The target is a NIPSNAP domain-containing protein from Aneurinibacillus, possibly a single domain of a larger chain.

Target sequence: MNWIQVFAEYKIIPEKRGEYLQKIKDIAIAMEKIGARNFVLQEGVDQPGLFVEMFHVPTVEAYRKIKRKRCEETGTSGGFWQSINDCIVAGTNRLNMWAFAPVDIDGSGE

The site is a largely helical surface mixing charged and hydrophobic side chains. The 69-residue binder met it mainly through its first two helices.

Starting binder: SLREFYEAVRKEDGEQDAREMALAVAASDIRVELKSDSDEAVLARLEELGKKDPLYRELYERFKARLAQ

Backbone model:
């Protein structure tokens, strides 16, 4: 199984930290129920307010759908993702999202 | 509205994903409204809303089942 490791990095508006942490709880649960797994939230030790979501999805297509919904579908379309993005410094323009595929290092051809 | 969001997700991703996403939206909105992380408070609010709205009734049952696990 070629699970894709996803990172979503952003800074949270300090005054909205409490609101953000209440909202992200339900995001994490929903993400795992719709196919993500191993969801982890971390905050910068040297950069308070900088958060990184980490999770796995089963395919590149699943990753691209999430990225589109999180980064490109903003404004009046509404929904859960909009309310999280409203807590991010500079909105979705400062939401950085990447994904990595596993690399076989055990010598599969040998 | 929540029903419009639910229907949009249902058409794209299917009924189960739509229910999970709609539950996340509803629960998140409730936590912000109540300024509370209490799952019991969210459940009680969902029950109240579910008395008047079949979608919220389904979300209440789903959230209740999750808490029982």
């Amino acid at each position: 199984m070629n699970w894709i490791q996803v990172f979503a990095e952003y800074k949270i508006i300090p005054e909205k930290r409490g609101e953000y942490l209440q909202k992200i709880k339900d995001i994490a649960i929903a993400m795992e129920k719709i196919g993500a797994r191993n969801f982890v939230l971390q905050e910068g030790v040297d950069q308070p307010g900088l958060f990184v979501e980490m999770f796995h999805v089963p395919t590149v297509e699943a990753y691209r759908k999430i990225k589109r919904k999180r980064c490109e579908e903003t404004g009046t379309s509404g929904g859960f993702w909009q309310s999280i993005n409203d807590c991010i410094v500079a909105g979705t323009n400062r939401l950085n999202m990447w994904a990595f595929a596993p690399v076989d290092i055990d010598g599969s051809g040998e | 509205s929540l029903r419009e969001f639910y229907e949009a997700v249902r058409k794209e991703d299917g009924e189960q994903d739509a229910r999970e996403m709609a539950l996340a939206v509803a629960a998140s909105d409730i936590r912000v409204e109540l300024k509370s992380d209490s799952d019991e408070a969210v459940l009680a609010r969902l029950e109240e809303l579910g008395k008047k709205d079949p979608l919220y009734r389904e979300l209440y049952e789903r959230f209740k089942a999750r808490l029982a696990q």

All structures and effects on binding described here were computed, and none was measured. Each variant was compared with the reference, the best design up to that point. Mutations were always in the binder.

## Positions 28, 31 and 32

The first variant had tryptophan in place of Ser28, lysine in place of Arg31 and asparagine in place of Val32, all in helix 2. On the target, Ser28 had hydrogen-bonded to Asp26, Arg31 had formed a salt bridge with it, and Val32 had touched Glu19 and Lys23. The variant ranked worse and had no reliable pose. Tryptophan may have crowded a snug spot, though any of the mutations could be responsible.

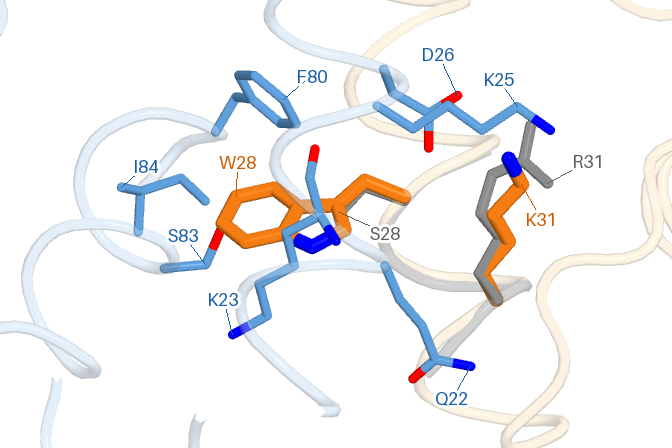
Trp28 and Lys31 overlaid on the reference pose near target Asp26, with old side chains gray, new ones orange and target residues blue. Throughout, dashed lines are the polar contacts of just the one model drawn; some don't hold up in repeat predictions, and the text doesn't count them.

## Position 5

Lysine went in place of Phe5, which had rested on target Gly79 from helix 1. This came out ahead in the prediction and became the reference. Lys5 reached both Gly79 and Phe80, while binder Val9 and Ala22 also gained contact with Phe80. A long side chain with a polar tip may suit this spot.

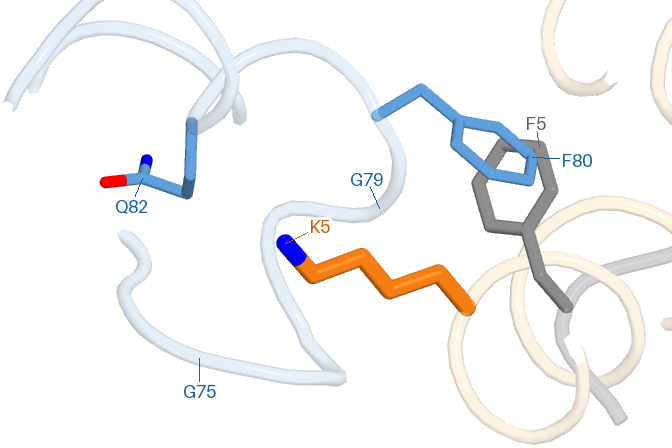
Lysine in place of Phe5, beside target Gly79 and Phe80.

## Positions 4, 18 and 22

Next came glutamine in place of Glu4, glycine in place of Ala18 and glutamine in place of Ala22. Glu4 had grazed target Thr76, and both alanines had lain near target Phe80. The calculation strongly disfavored the combination, giving no dependable pose. Glycine may have loosened helix 2, or Gln22 may have lacked room.

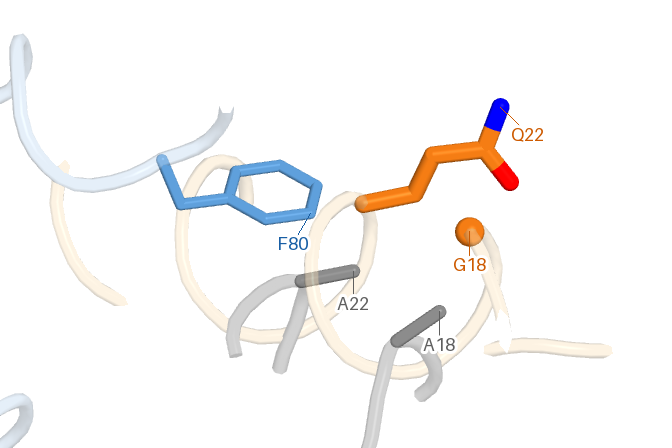
Gln22 and Gly18 overlaid on the reference pose near target Phe80.

## Positions 4, 5 and 12

Glutamine in place of Glu4 returned, with threonine in place of Lys5 and alanine in place of Glu12. Lys5 had covered target Gly79 and Phe80, and Glu12 had formed salt bridges with target Arg68 and Lys69. This ranked far worse, and its placement was uncertain. Alanine cannot make those bridges, a plausible but unisolated cause.

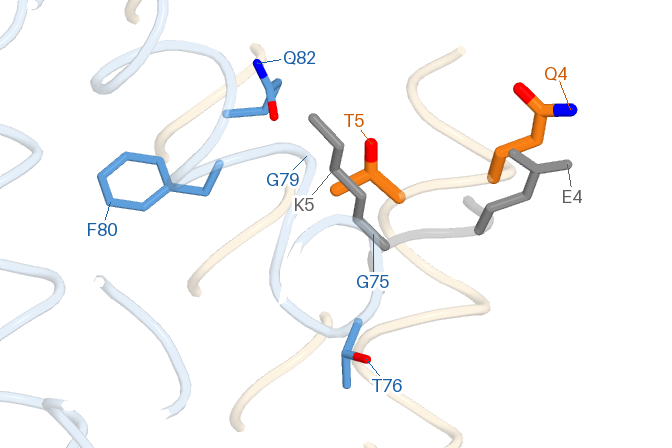
Thr5 and Gln4 near target Thr76, Gly79 and Phe80.

## Positions 25 and 32

Helix 2 received tyrosine in place of Val25, which had touched target Phe80, and isoleucine in place of Val32, which had touched target Glu19. The pair was expected to help binding and was carried forward. Tyr25 extended from Phe80 to Ser83, and Ile32 added Gln22 and Lys23. The larger side chains probably covered more target surface.

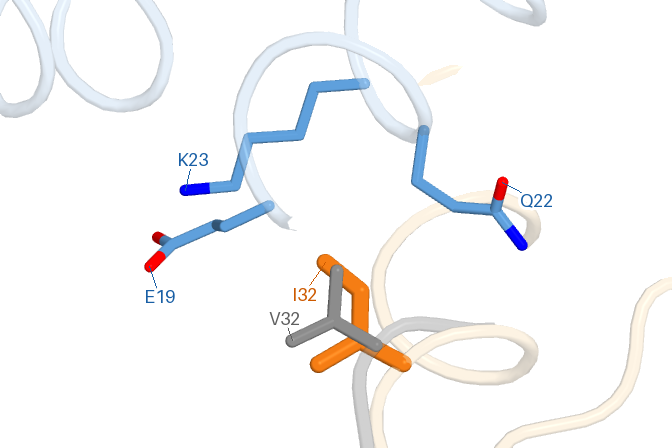
Isoleucine in place of Val32, beside target Glu19, Gln22 and Lys23.

## Positions 16 and 19

This variant placed phenylalanine in place of Gln16 and tyrosine in place of Arg19, helix 2 residues with no lasting target contact. It ranked better, and both mutations joined the reference. Phe16 lay against target Lys33 and Ile34, whereas Tyr19 found no steady partner. Hydrophobic packing by Phe16 is the likelier explanation, although it was not tested alone.

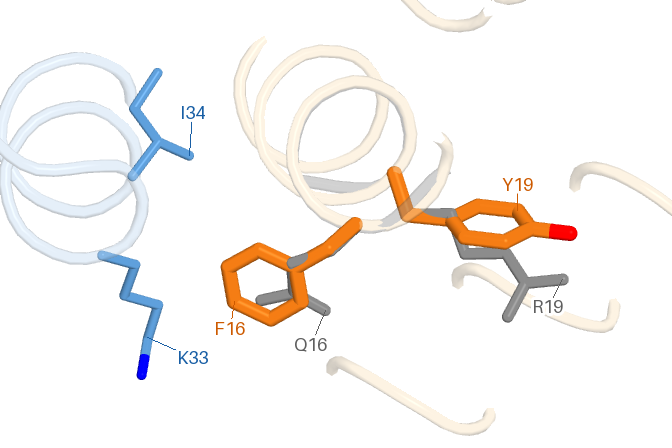
Phe16 and Tyr19, with target Lys33 and Ile34.

## Position 6

Phenylalanine in place of Tyr6 removed a hydroxyl from a helix 1 residue that only brushed target Phe80. The prediction was essentially level, so the reference stayed. Phe6 made the same faint contact, suggesting that the hydroxyl contributed little.

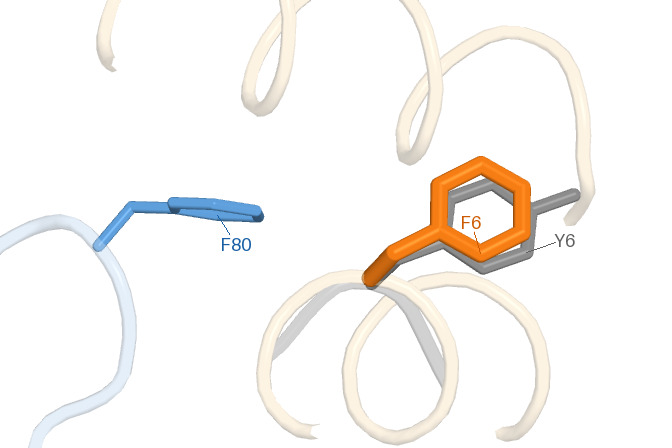
Phenylalanine in place of Tyr6, near target Phe80.

## Positions 17 and 32

Asparagine in place of Asp17, a neighbor of target Ile34, came with valine in place of Ile32, which had spanned target Glu19, Gln22 and Lys23. The ranking hardly moved, and neither was kept. Asn17 still met Ile34, while Val32 lost Gln22. This hints that the earlier gain owed more to Tyr25 than to Ile32.

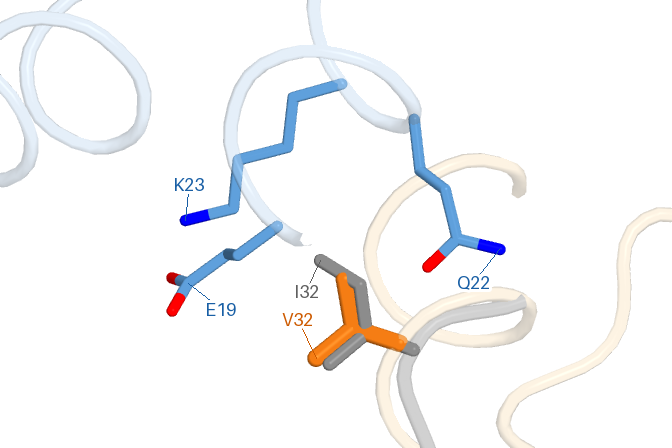
Valine in place of Ile32, beside target Glu19, Gln22 and Lys23.

## Positions 4 and 31

Aspartate went in place of Glu4, by then without a steady contact, and glutamate in place of Arg31, the salt-bridge partner of target Asp26. The variant came out far behind in the prediction, without a trustworthy pose. Putting a negative charge opposite Asp26 probably turned attraction into repulsion.

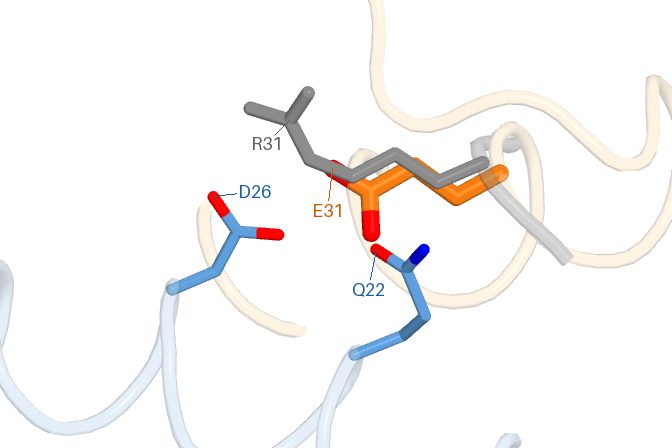
Glu31 overlaid on the reference pose near target Gln22 and Asp26.

## Positions 27 and 37

Histidine in place of Ala27, which had skimmed target Asp26, accompanied glutamine in place of Asp37, a loop residue paired with target Lys25. These were expected to hurt binding greatly, and no pose was convincing. Losing the salt bridge may have mattered, but histidine's effect could not be separated.

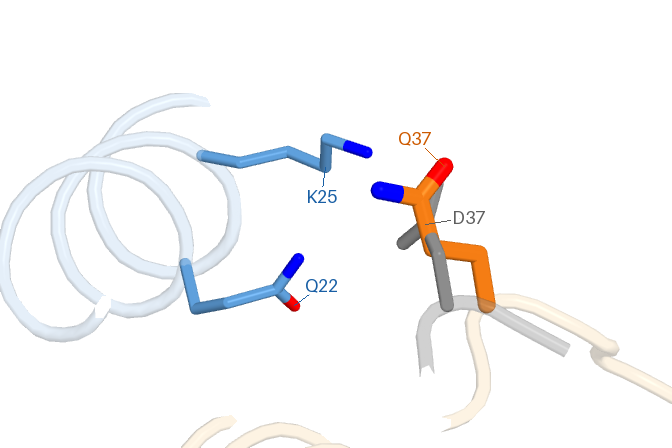
Glutamine in place of Asp37, near target Gln22 and Lys25.

## Positions 5 and 16

Phenylalanine in place of Lys5 was combined with glutamate in place of Phe16. The old residues had packed against the target's Gly79 and Phe80, and its Lys33 and Ile34, respectively. The result ranked far worse. Glu16 held no steady contact, Phe5 shifted to Ser77 and Phe80, and binder Leu2, Val9 and Ala22 lost Phe80. Packing apparently suffered at both patches.

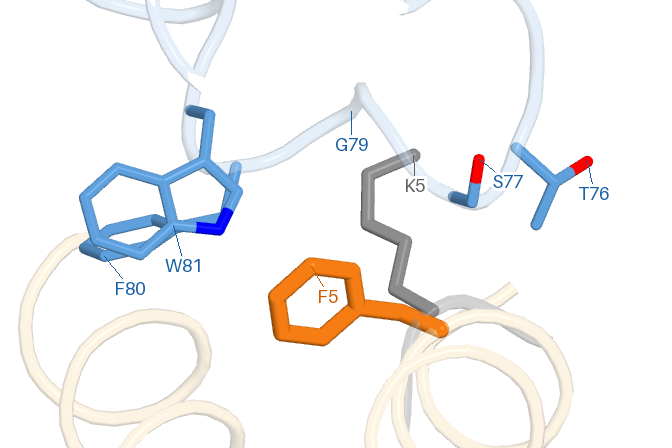
Phenylalanine in place of Lys5, near target Ser77, Gly79 and Phe80.

## Positions 5 and 13

Phenylalanine again stood in place of Lys5, beside target Gly79 and Phe80, now with serine in place of Asp13, which had bridged to target Lys65 and Lys69. The calculation heavily disfavored this variant and left its pose unresolved. Lost charge pairing probably added to the cost of restoring Phe5.

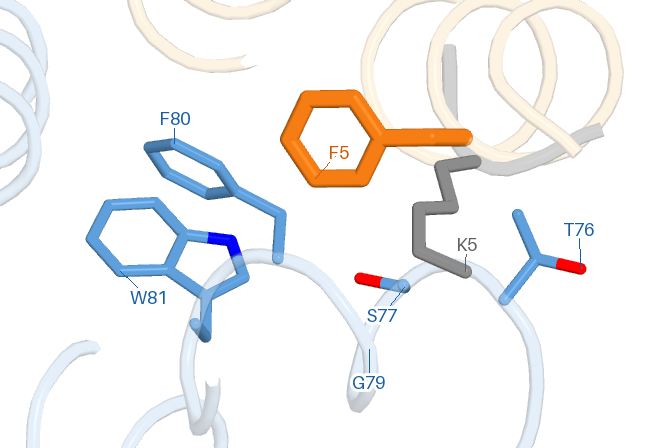
Phenylalanine in place of Lys5, with target Thr76, Ser77 and Phe80.

## Positions 12, 31 and 32

Here the mutations were leucine in place of Glu12, lysine in place of Arg31 and valine in place of Ile32. The old residues had engaged target Arg68 and Lys69, Asp26, and the Glu19 region, respectively. The variant ranked far worse and could not be placed reliably. Since Val32 had been tolerated before, disturbed salt bridges were the likelier cause.

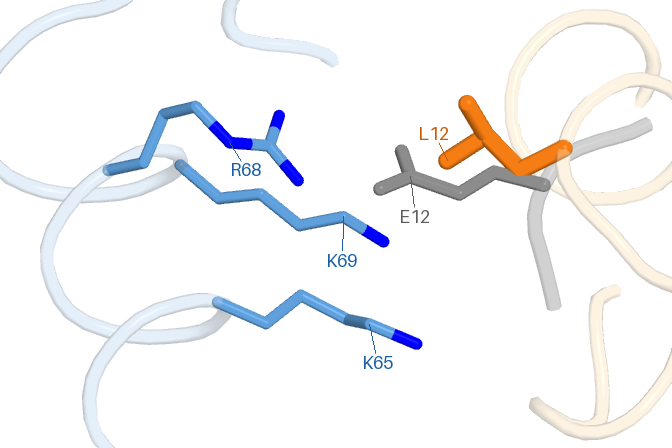
Leu12 overlaid on the reference pose near target Lys65, Arg68 and Lys69.

## Positions 5, 6 and 27

This variant carried tyrosine in place of Lys5, phenylalanine in place of Tyr6 and leucine in place of Ala27. Lys5 had packed on target Gly79 and Phe80, while the others had only grazed target Phe80 and Asp26, respectively. It was strongly favored by the calculation and became the reference. Tyr5 kept both partners, Phe6 had none, and Leu27 remained marginal. Binder Ala24 gained Phe80, and Met21 moved from Phe80 to target Ile27. Tyrosine may combine broad packing with a polar tip, but the contacts do not explain so large a gain.

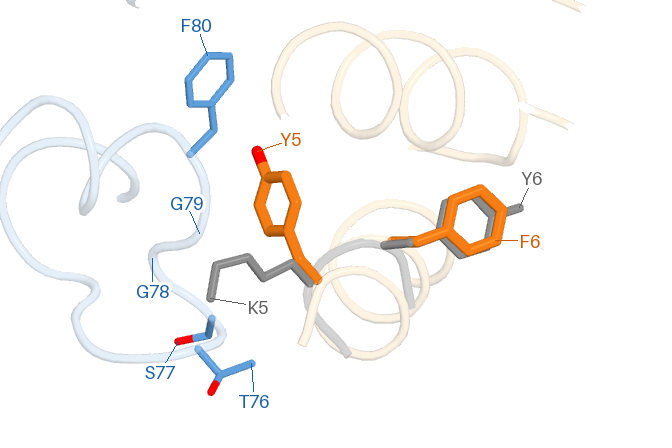
Tyr5 and Phe6 near target Gly79 and Phe80.

## Positions 25 and 66

Leucine went in place of Tyr25, which had covered target Gly79, Phe80 and Ser83, and glutamine in place of Arg66, which had sat in helix 4 against the like-charged target Lys33. The pair came out behind in the prediction. Gln66 hydrogen-bonded to Lys33, but Leu25 retained only Phe80. Reduced coverage probably outweighed any relief of repulsion.

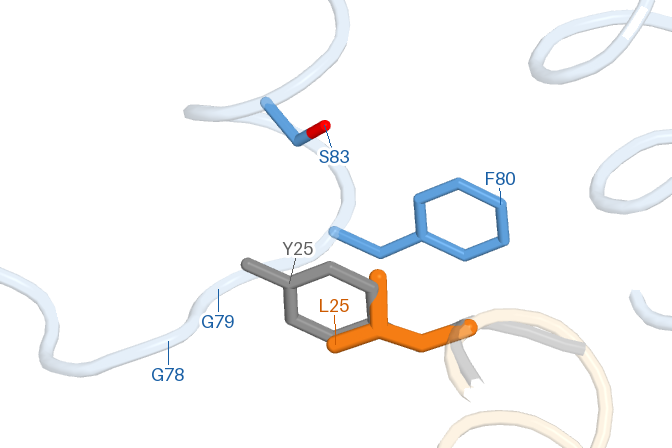
Leucine in place of Tyr25, near target Gly79, Phe80 and Ser83.

## Position 12

Aspartate in place of Glu12 shortened the side chain that had bridged to target Arg68 and Lys69. This was expected to hurt binding severely, and no credible pose emerged. With the charge unchanged, glutamate's extra reach appears to have mattered.

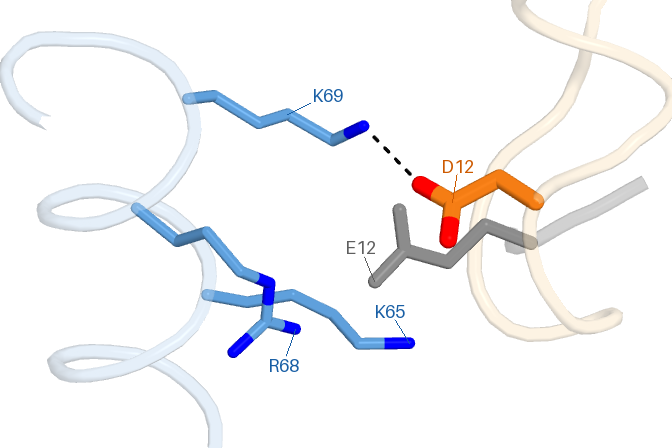
Aspartate in place of Glu12, near target Lys65, Arg68 and Lys69.

## What the target wants

The best design ranked far better than the start and had a confidently predicted interface. It carried Tyr5, Phe6, Phe16, Tyr19, Tyr25, Leu27 and Ile32.

Final binder: SLREYFEAVRKEDGEFDAYEMALAYALSDIRIELKSDSDEAVLARLEELGKKDPLYRELYERFKARLAQ

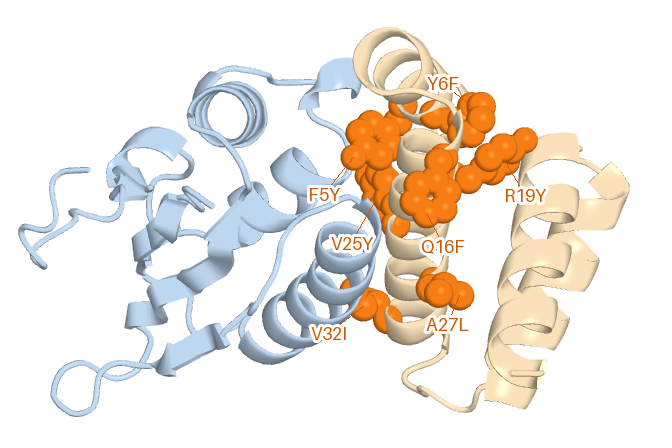
The final complex, with the target pale blue, the binder pale orange and side chains that differ from the start as orange spheres.

The predictions favor large side chains with polar tips, best of all tyrosine, at binder positions 5 and 25 around target Gly79 and Phe80. They also favor hydrophobic packing on target Ile34 from Phe16 and Met21, and accept either isoleucine or valine at binder position 32.

Around that packing, they favor keeping binder Glu12 and Asp13 opposite target Lys65, Arg68 and Lys69, and binder Arg31 and Ser28 beside target Asp26. Shortening Glu12 is the clearest thing to avoid, along with phenylalanine at position 5. Evidence from combined mutations also argues against removing salt bridges, placing acids at binder positions 16 or 31, and adding bulk at positions 22 or 28.